Designing a minibinder against ribosomal protein bS6

A tryptophan lies among the strands of the target site, with nonpolar side chains and several arginines for company. The target is small ribosomal subunit protein bS6 from Candidatus Sneabacter namystus, and the binder is a 71-residue minibinder that meets it mainly through helices 2 and 3. All structures and outcomes here are computed, and none has been measured.

Target sequence: MKNMPEENRSNFTDLADRLYELVLVVKGSVSSEDADRIALDILSTSLNVEKAVIKREVWGFRKLAYPIKDFKRGHYLFFGLKADSESIQKLKRKLVKSSDLLRYIVLRVSNMSSEPSAILSQESTSGATTSGRAASRS

Starting binder: SLREVLKEMLRLMKKKKSDQARVHVDLLERALKALEDDEDDEERRESARELIPYVAEDDPDAYRLYKEFIQ

A model of the two together, with the target as the first chain:
Amino acid sequence: MKNMPEENRSNFTDLADRLYELVLVVKGSVSSEDADRIALDILSTSLNVEKAVIKREVWGFRKLAYPIKDFKRGHYLFFGLKADSESIQKLKRKLVKSSDLLRYIVLRVSNMSSEPSAILSQESTSGATTSGRAASRS
Amino acid sequence: SLREVLKEMLRLMKKKKSDQARVHVDLLERALKALEDDEDDEERRESARELIPYVAEDDPDAYRLYKEFIQ
Repeated sequence: MKNMPEENRSNFTDLADRLYELVLVVKGSVSSEDADRIALDILSTSLNVEKAVIKREVWGFRKLAYPIKDFKRGHYLFFGLKADSESIQKLKRKLVKSSDLLRYIVLRVSNMSSEPSAILSQESTSGATTSGRAASRS
Repeated sequence: SLREVLKEMLRLMKKKKSDQARVHVDLLERALKALEDDEDDEERRESARELIPYVAEDDPDAYRLYKEFIQ
């Protein structure tokens, strides 16, 4: 029964879908499973996660460059998003208010790569992939 | 300019070995690519601009560039 109740009225908004990349750093006191749930819960306040999240990566539980809110480590989560700018602005307002997030960054991008992010390729190809692109252009 | 600051941060981060620097390299490259595709797009510019203090919080060299940029 959950069809597209607002799609007729917001077709232009849907047609203006854009691509974004979101990195969330969730406080280190929770498990990896809870960090994922926390992130998805926040996203769901502003987005239809099932439609909007087109790429997900777990970057891992990593040491921070400096303690944030007294945490020295955090769970890094990546989301590739397809959504309109209004939804992303609403999401940003939720992200900034979350007590469970240590940091976040949202980037507007032109393309969503099908390859794993460079940080995940660190085990196998991260330097080669990034270096190859940088070396070929400048 | 915004692109020039991001490029300089990218060069600085590429010299570092930490996990955070590698995350920053990835993000800086994505932001620069987006700007090259459409530098006049306000949303791309805004997100790239927000990346500057994000990187600067982790690195003194990036912080120096950030200070120059906001002046």

Each trial makes substitutions in the binder and is compared with the working design, the best one so far.

1. What do E43F and R44E do in helix 3? The binder is predicted to bind far worse, so both are dropped. Its Glu43 forms salt bridges with target Arg18 and Arg108 and a hydrogen bond with Tyr20, whereas phenylalanine only rests against target Phe12 and Arg108. Losing that polar network probably matters, although the binder's new Glu44, also against Arg108, may share the blame.

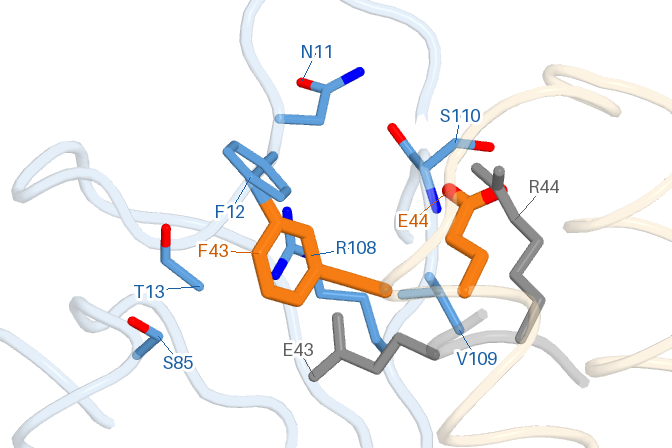
E43F and R44E near target Phe12, Arg108 and Ser110, with old side chains gray, new ones orange and target residues blue. Here and below, any dashes link polar atoms that lie close in one sampled model; a bond that most other predictions lack is treated as absent in the text.

2. How do D19E and Q20A fare in helix 2? They are expected to enhance affinity, and both enter the working design. Binder residue 19 trades a salt bridge with target Arg62 for simple contact. Residue 20 loses its hydrogen bond to the target's Lys63 backbone but stays against Ala65. These contacts do not explain the gain.

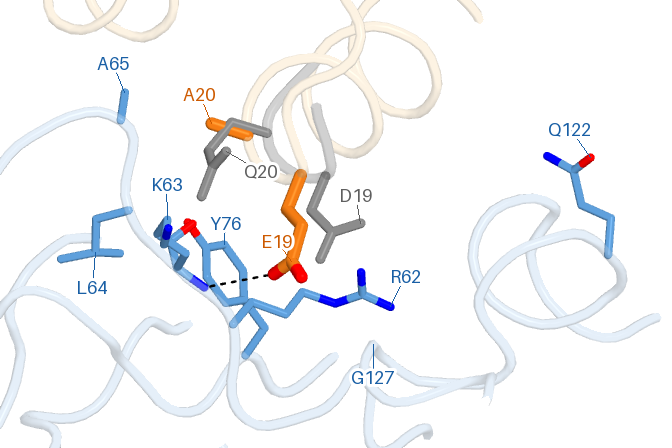
D19E and Q20A with target Arg62, Lys63 and Ala65.

3. What follows from R30E in helix 2 with R44H in helix 3? This pair is expected to hurt greatly and is discarded. The variant cannot be placed reliably on the target. Binder Arg30 normally pairs with target Glu21, hydrogen-bonds to Ser117 and lies against Phe78 and Leu107. A glutamate would plausibly repel Glu21, though the histidine's effect cannot be separated.

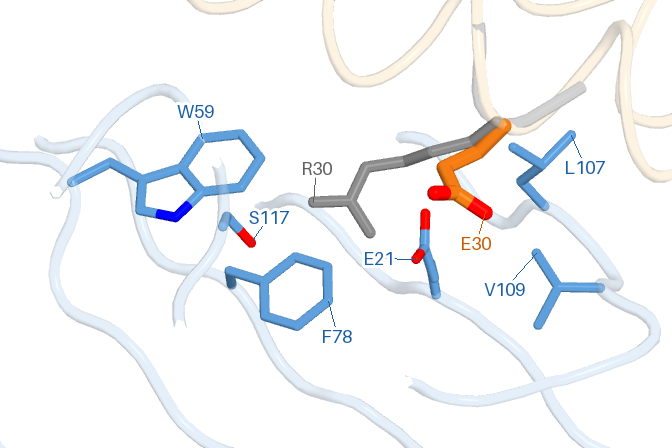
R30E with target Glu21, Phe78 and Ser117.

4. What about E19M and R22Y in helix 2? The variant is predicted to bind worse, and neither stays. Methionine still touches target Arg62, and tyrosine settles against target Gln122, which the old arginine only grazes. Removing a negative charge near Arg62 may be costly, as may the lost hydrogen bond from binder Asp26 to the target's Ile119 backbone.

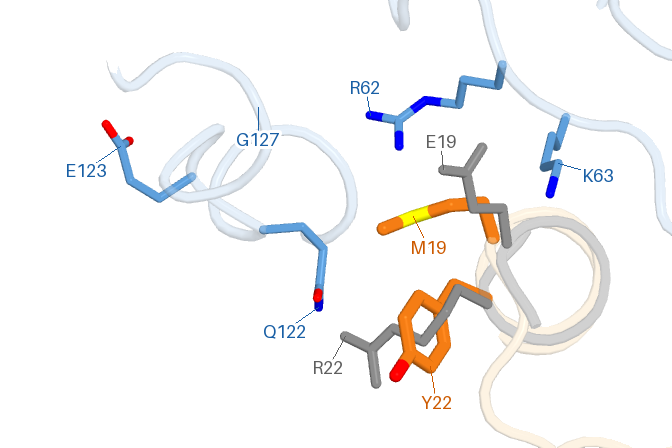
E19M and R22Y with target Arg62 and Gln122.

5. How does the binder respond to R30M in helix 2 and Y54P in helix 3? They are expected to reduce affinity sharply and are set aside. Methionine touches target Glu21 but loses arginine's salt bridge and other contacts. Proline gives up the binder's backbone hydrogen bond to target Arg103 and its contact with Ile105, and prolines also tend to distort helices. Either substitution could account for the drop.

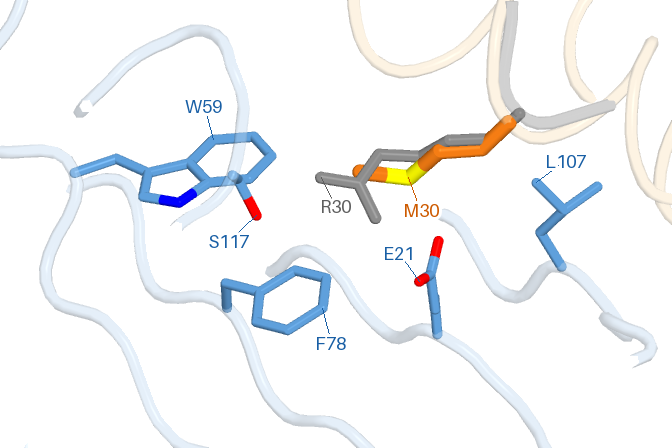
R30M with target Glu21, Phe78 and Ser117.

6. What does Y54W do alone? It is expected to hurt, so the binder keeps Tyr54. Tryptophan preserves the contacts with target Arg103 and Ile105 and reaches Tyr104, hydrogen-bonding to its backbone. Meanwhile binder Leu27 leaves target Ile105, suggesting that the larger ring disturbs the surrounding fit.

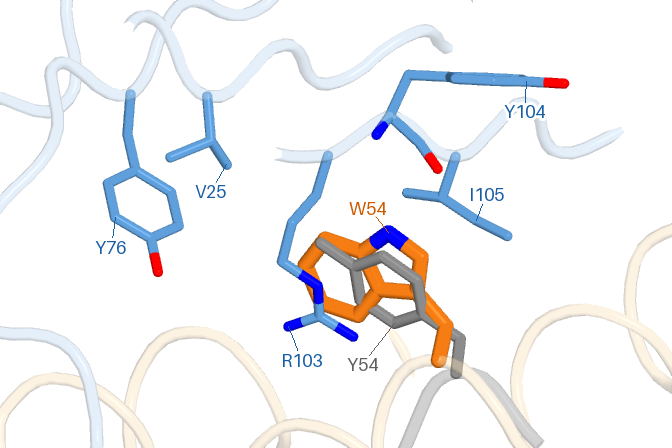
Y54W with target Arg103, Tyr104 and Ile105.

7. And R44I, in helix 3? The binder is predicted to bind better, and Ile44 joins the working design. The old arginine hydrogen-bonds to target Ser110 but crowds a positive charge against target Arg108. Isoleucine keeps the Arg108 contact without repulsion, and its nonpolar surface probably suits that residue's hydrocarbon stem. Nearby, binder Asp41 gains a salt bridge with Arg108, Ala34 meets target Val109, and Asp37 shifts its hydrogen bond from target Ser110 to Asn111.

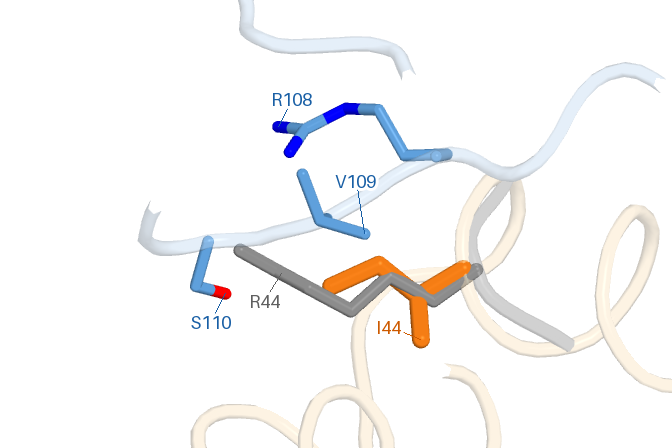
R44I with target Arg108, Val109 and Ser110.

8. What comes of shortening a helix 3 side chain with E50D? Predicted affinity is about unchanged, and Glu50 stays. Aspartate loses the salt bridge with target Lys92 and only brushes target Ile105, so that bridge seems to contribute little.

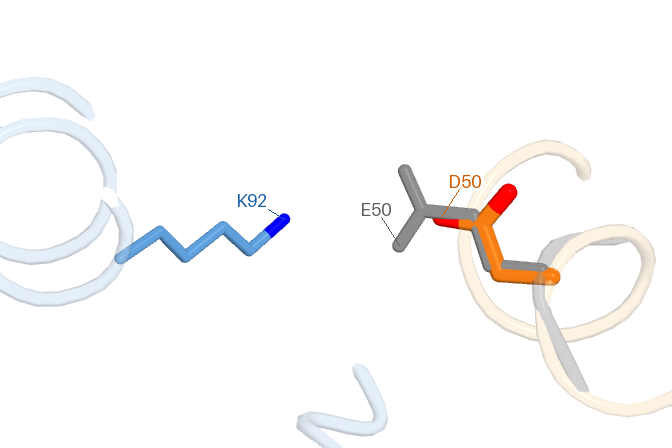
E50D with target Lys92.

9. How does Y54W behave now that the binder carries Ile44? It is again predicted to bind worse and is not kept. Tryptophan makes the same extra contacts with target Tyr104, and binder Pro60 meets target Tyr66. However, binder Glu57 leaves Tyr66 and Asp58 leaves target Ala65, which again suggests a ring accommodated at other residues' expense.

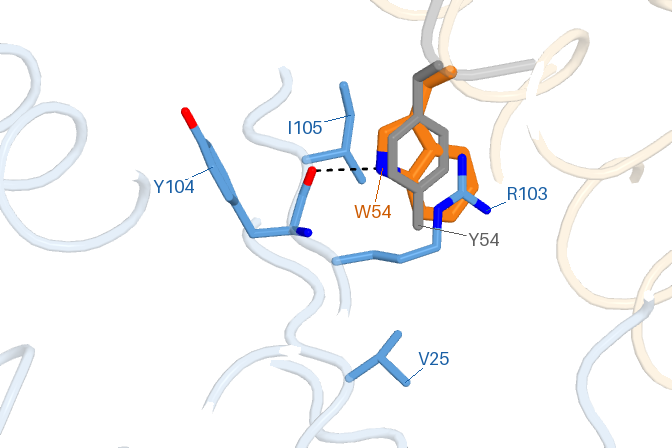
Y54W with target Val25, Arg103, Tyr104 and Ile105.

10. What if Y54W comes with E57A, one helical turn away? Together they are expected to reduce affinity, and the working design stands. Tryptophan sits as before, with binder Leu27 off target Ile105. Alanine gives up glutamate's hydrogen bond to target Tyr66 and salt bridge with Arg103, scarcely reaching either. Since Y54W is unfavorable alone, alanine's own cost is unclear.

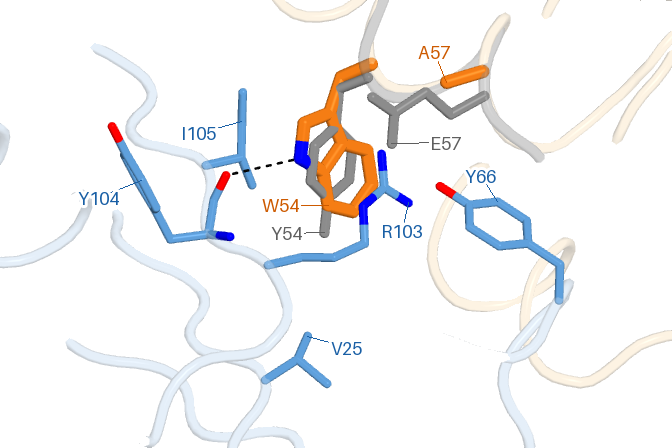
Y54W and E57A with target Tyr66, Arg103 and Tyr104.

11. Where do E19D in helix 2 and D58S in helix 3 lead? They are expected to hurt, and neither is retained. Binder Asp19 restores the salt bridge with target Arg62. Serine, however, abandons Asp58's salt bridge with target Arg103 and contact with Ala65, touching Tyr66 instead. That lost charge is a plausible cause, but the reversal at position 19 may contribute.

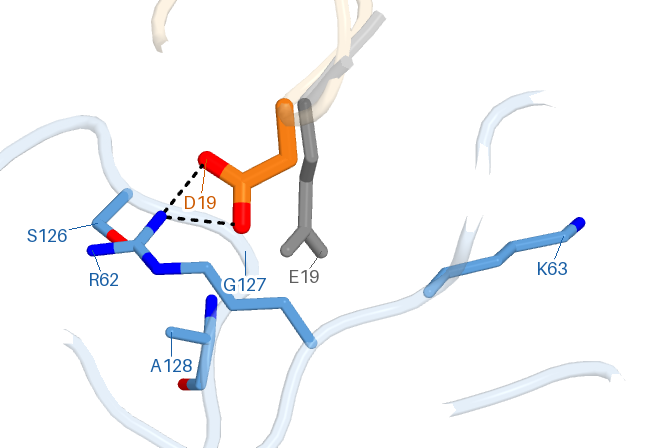
E19D with target Arg62 and Lys63.

12. What is the effect of E57K and D58H in helix 3? This variant is predicted to bind worse and is left behind. Both new side chains touch target Tyr66, but the hydrogen bond to it and the salt bridges with target Arg103 vanish. Binder Leu27 and Leu51 also lose target Leu107. The positively charged Arg103 probably favors acidic partners.

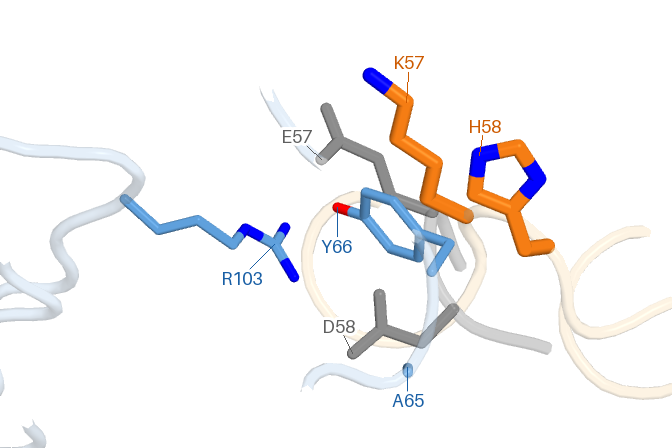
E57K and D58H with target Ala65, Tyr66 and Arg103.

13. How does Y54W fare alongside D37E in helix 2? The combination is expected to reduce affinity, so it is dropped. Binder Glu37 hydrogen-bonds to target Ser110, where aspartate bonds to Asn111. With tryptophan present, binder Leu27 again loses target Ile105 and Glu57 loses target Tyr66. Y54W could explain the outcome by itself.

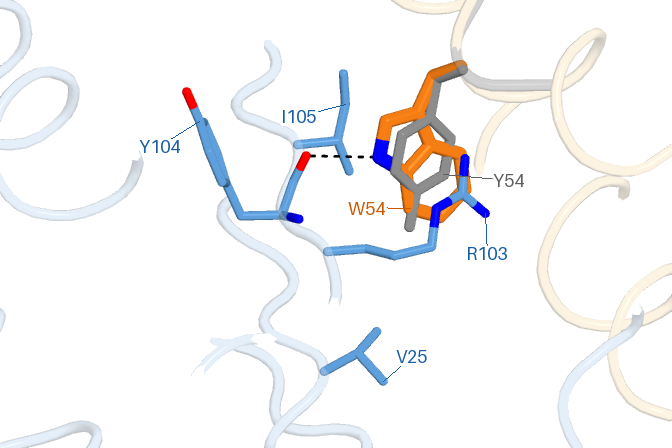
Y54W with target Arg103, Tyr104 and Ile105.

14. What happens with H24Y in helix 2 and I44E in helix 3? The binder is predicted to bind much worse, and both are discarded. Tyrosine hydrogen-bonds to target Arg103, which histidine hardly reaches. Glutamate stays against target Arg108 without forming a salt bridge, while binder Ala34 loses target Val109 and Arg30 loses target Leu107. Both Glu44 variants fare poorly, hinting that this spot prefers a nonpolar residue, though each carries another substitution.

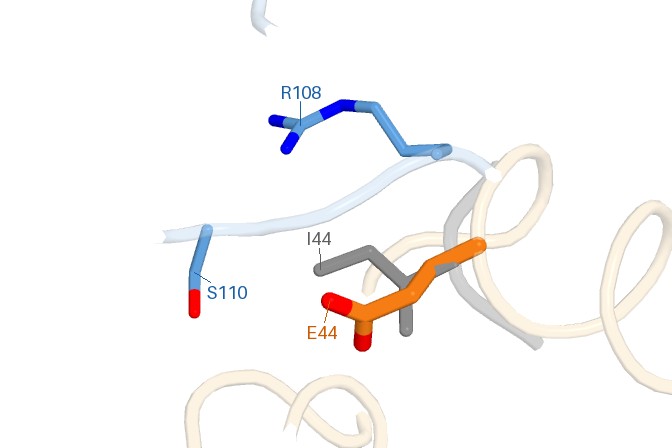
I44E with target Arg108 and Ser110.

15. What do D41E, in the loop before helix 3, and L51Y, within that helix, bring? They are expected to help, and the working design takes both. The longer glutamate keeps the salt bridge with target Arg108 and now lies against it too. Tyrosine spans target Ile105 and Leu107, where leucine reaches only Leu107. Binder Leu27 moves from those residues to target Trp59, binder Val23 also meets Trp59, and Ala31 meets Leu107. Better coverage of this nonpolar surface may underlie the gain, but neither substitution is tested alone.

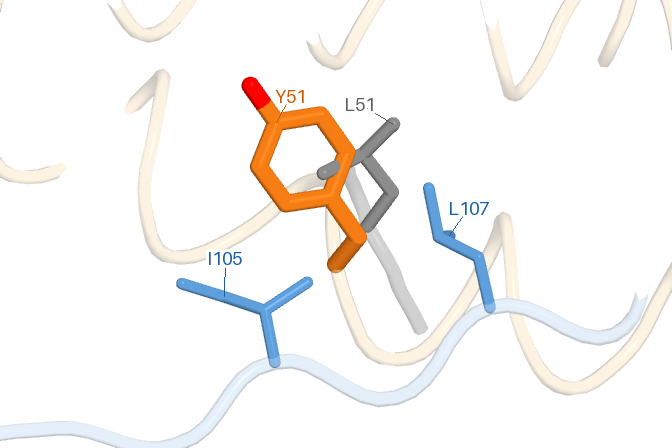
L51Y with target Ile105 and Leu107.

16. What does R30W do in helix 2? It is expected to reduce affinity severely, so Arg30 stays. No trustworthy placement emerges for the variant. The binder's arginine lies against target Trp59 and Phe78 while bonding to Glu21 and Ser117. Tryptophan, like the glutamate and methionine tried here, lacks the positive charge that this pocket appears to need.

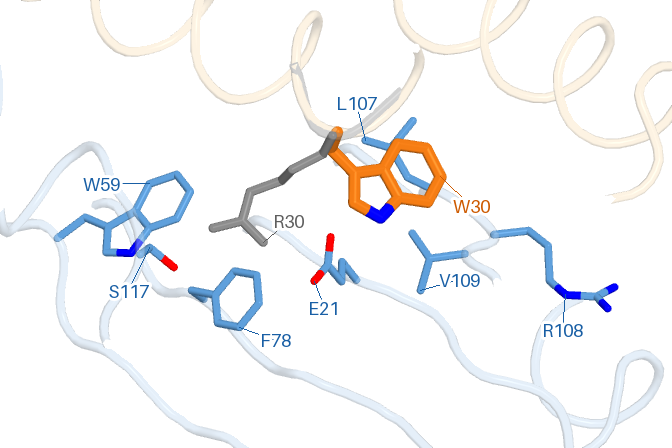
R30W laid onto the earlier design's pose, with target Glu21, Trp59, Phe78 and Ser117.

The best design comes from trial 15 and carries D19E, Q20A, D41E, R44I and L51Y. It is predicted to bind far better than the starting binder, with a confidently modelled interface.

Final binder: SLREVLKEMLRLMKKKKSEAARVHVDLLERALKALEDDEDEEEIRESAREYIPYVAEDDPDAYRLYKEFIQ

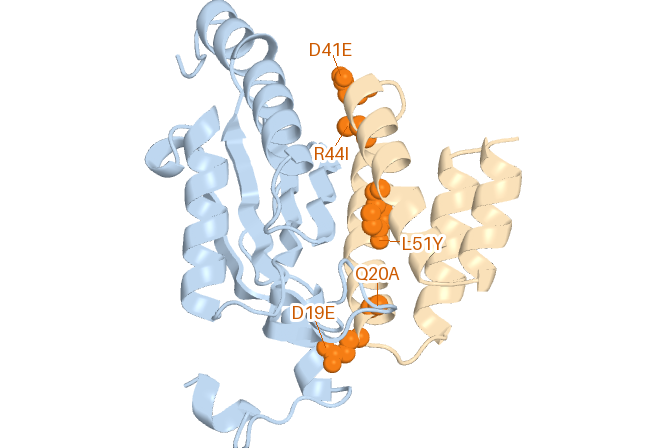
The final complex, with the target pale blue, the binder pale orange and side chains that differ from the start as orange spheres.

The predictions favor a binder that covers the target's nonpolar strand residues and answers the charges around them. The clearest preferences, each tested alone, are arginine at binder position 30 facing target Glu21, isoleucine at 44 against target Arg108, and tyrosine over tryptophan at 54. Binder Val23, Leu27, Ala31 and Tyr51 cover target Trp59, Ile105 and Leu107.

Paired substitutions give weaker support for acids facing the target's arginines: binder Glu19 by Arg62, Glu41 and Glu43 by Arg108, and Glu57 and Asp58 by Arg103. A small alanine is acceptable at binder position 20, and either acid serves at 50. The predictions argue against replacing binder Arg30, putting a charge at 44, stripping away the arginine-facing acids, or enlarging residue 54, whose added contacts come with losses elsewhere.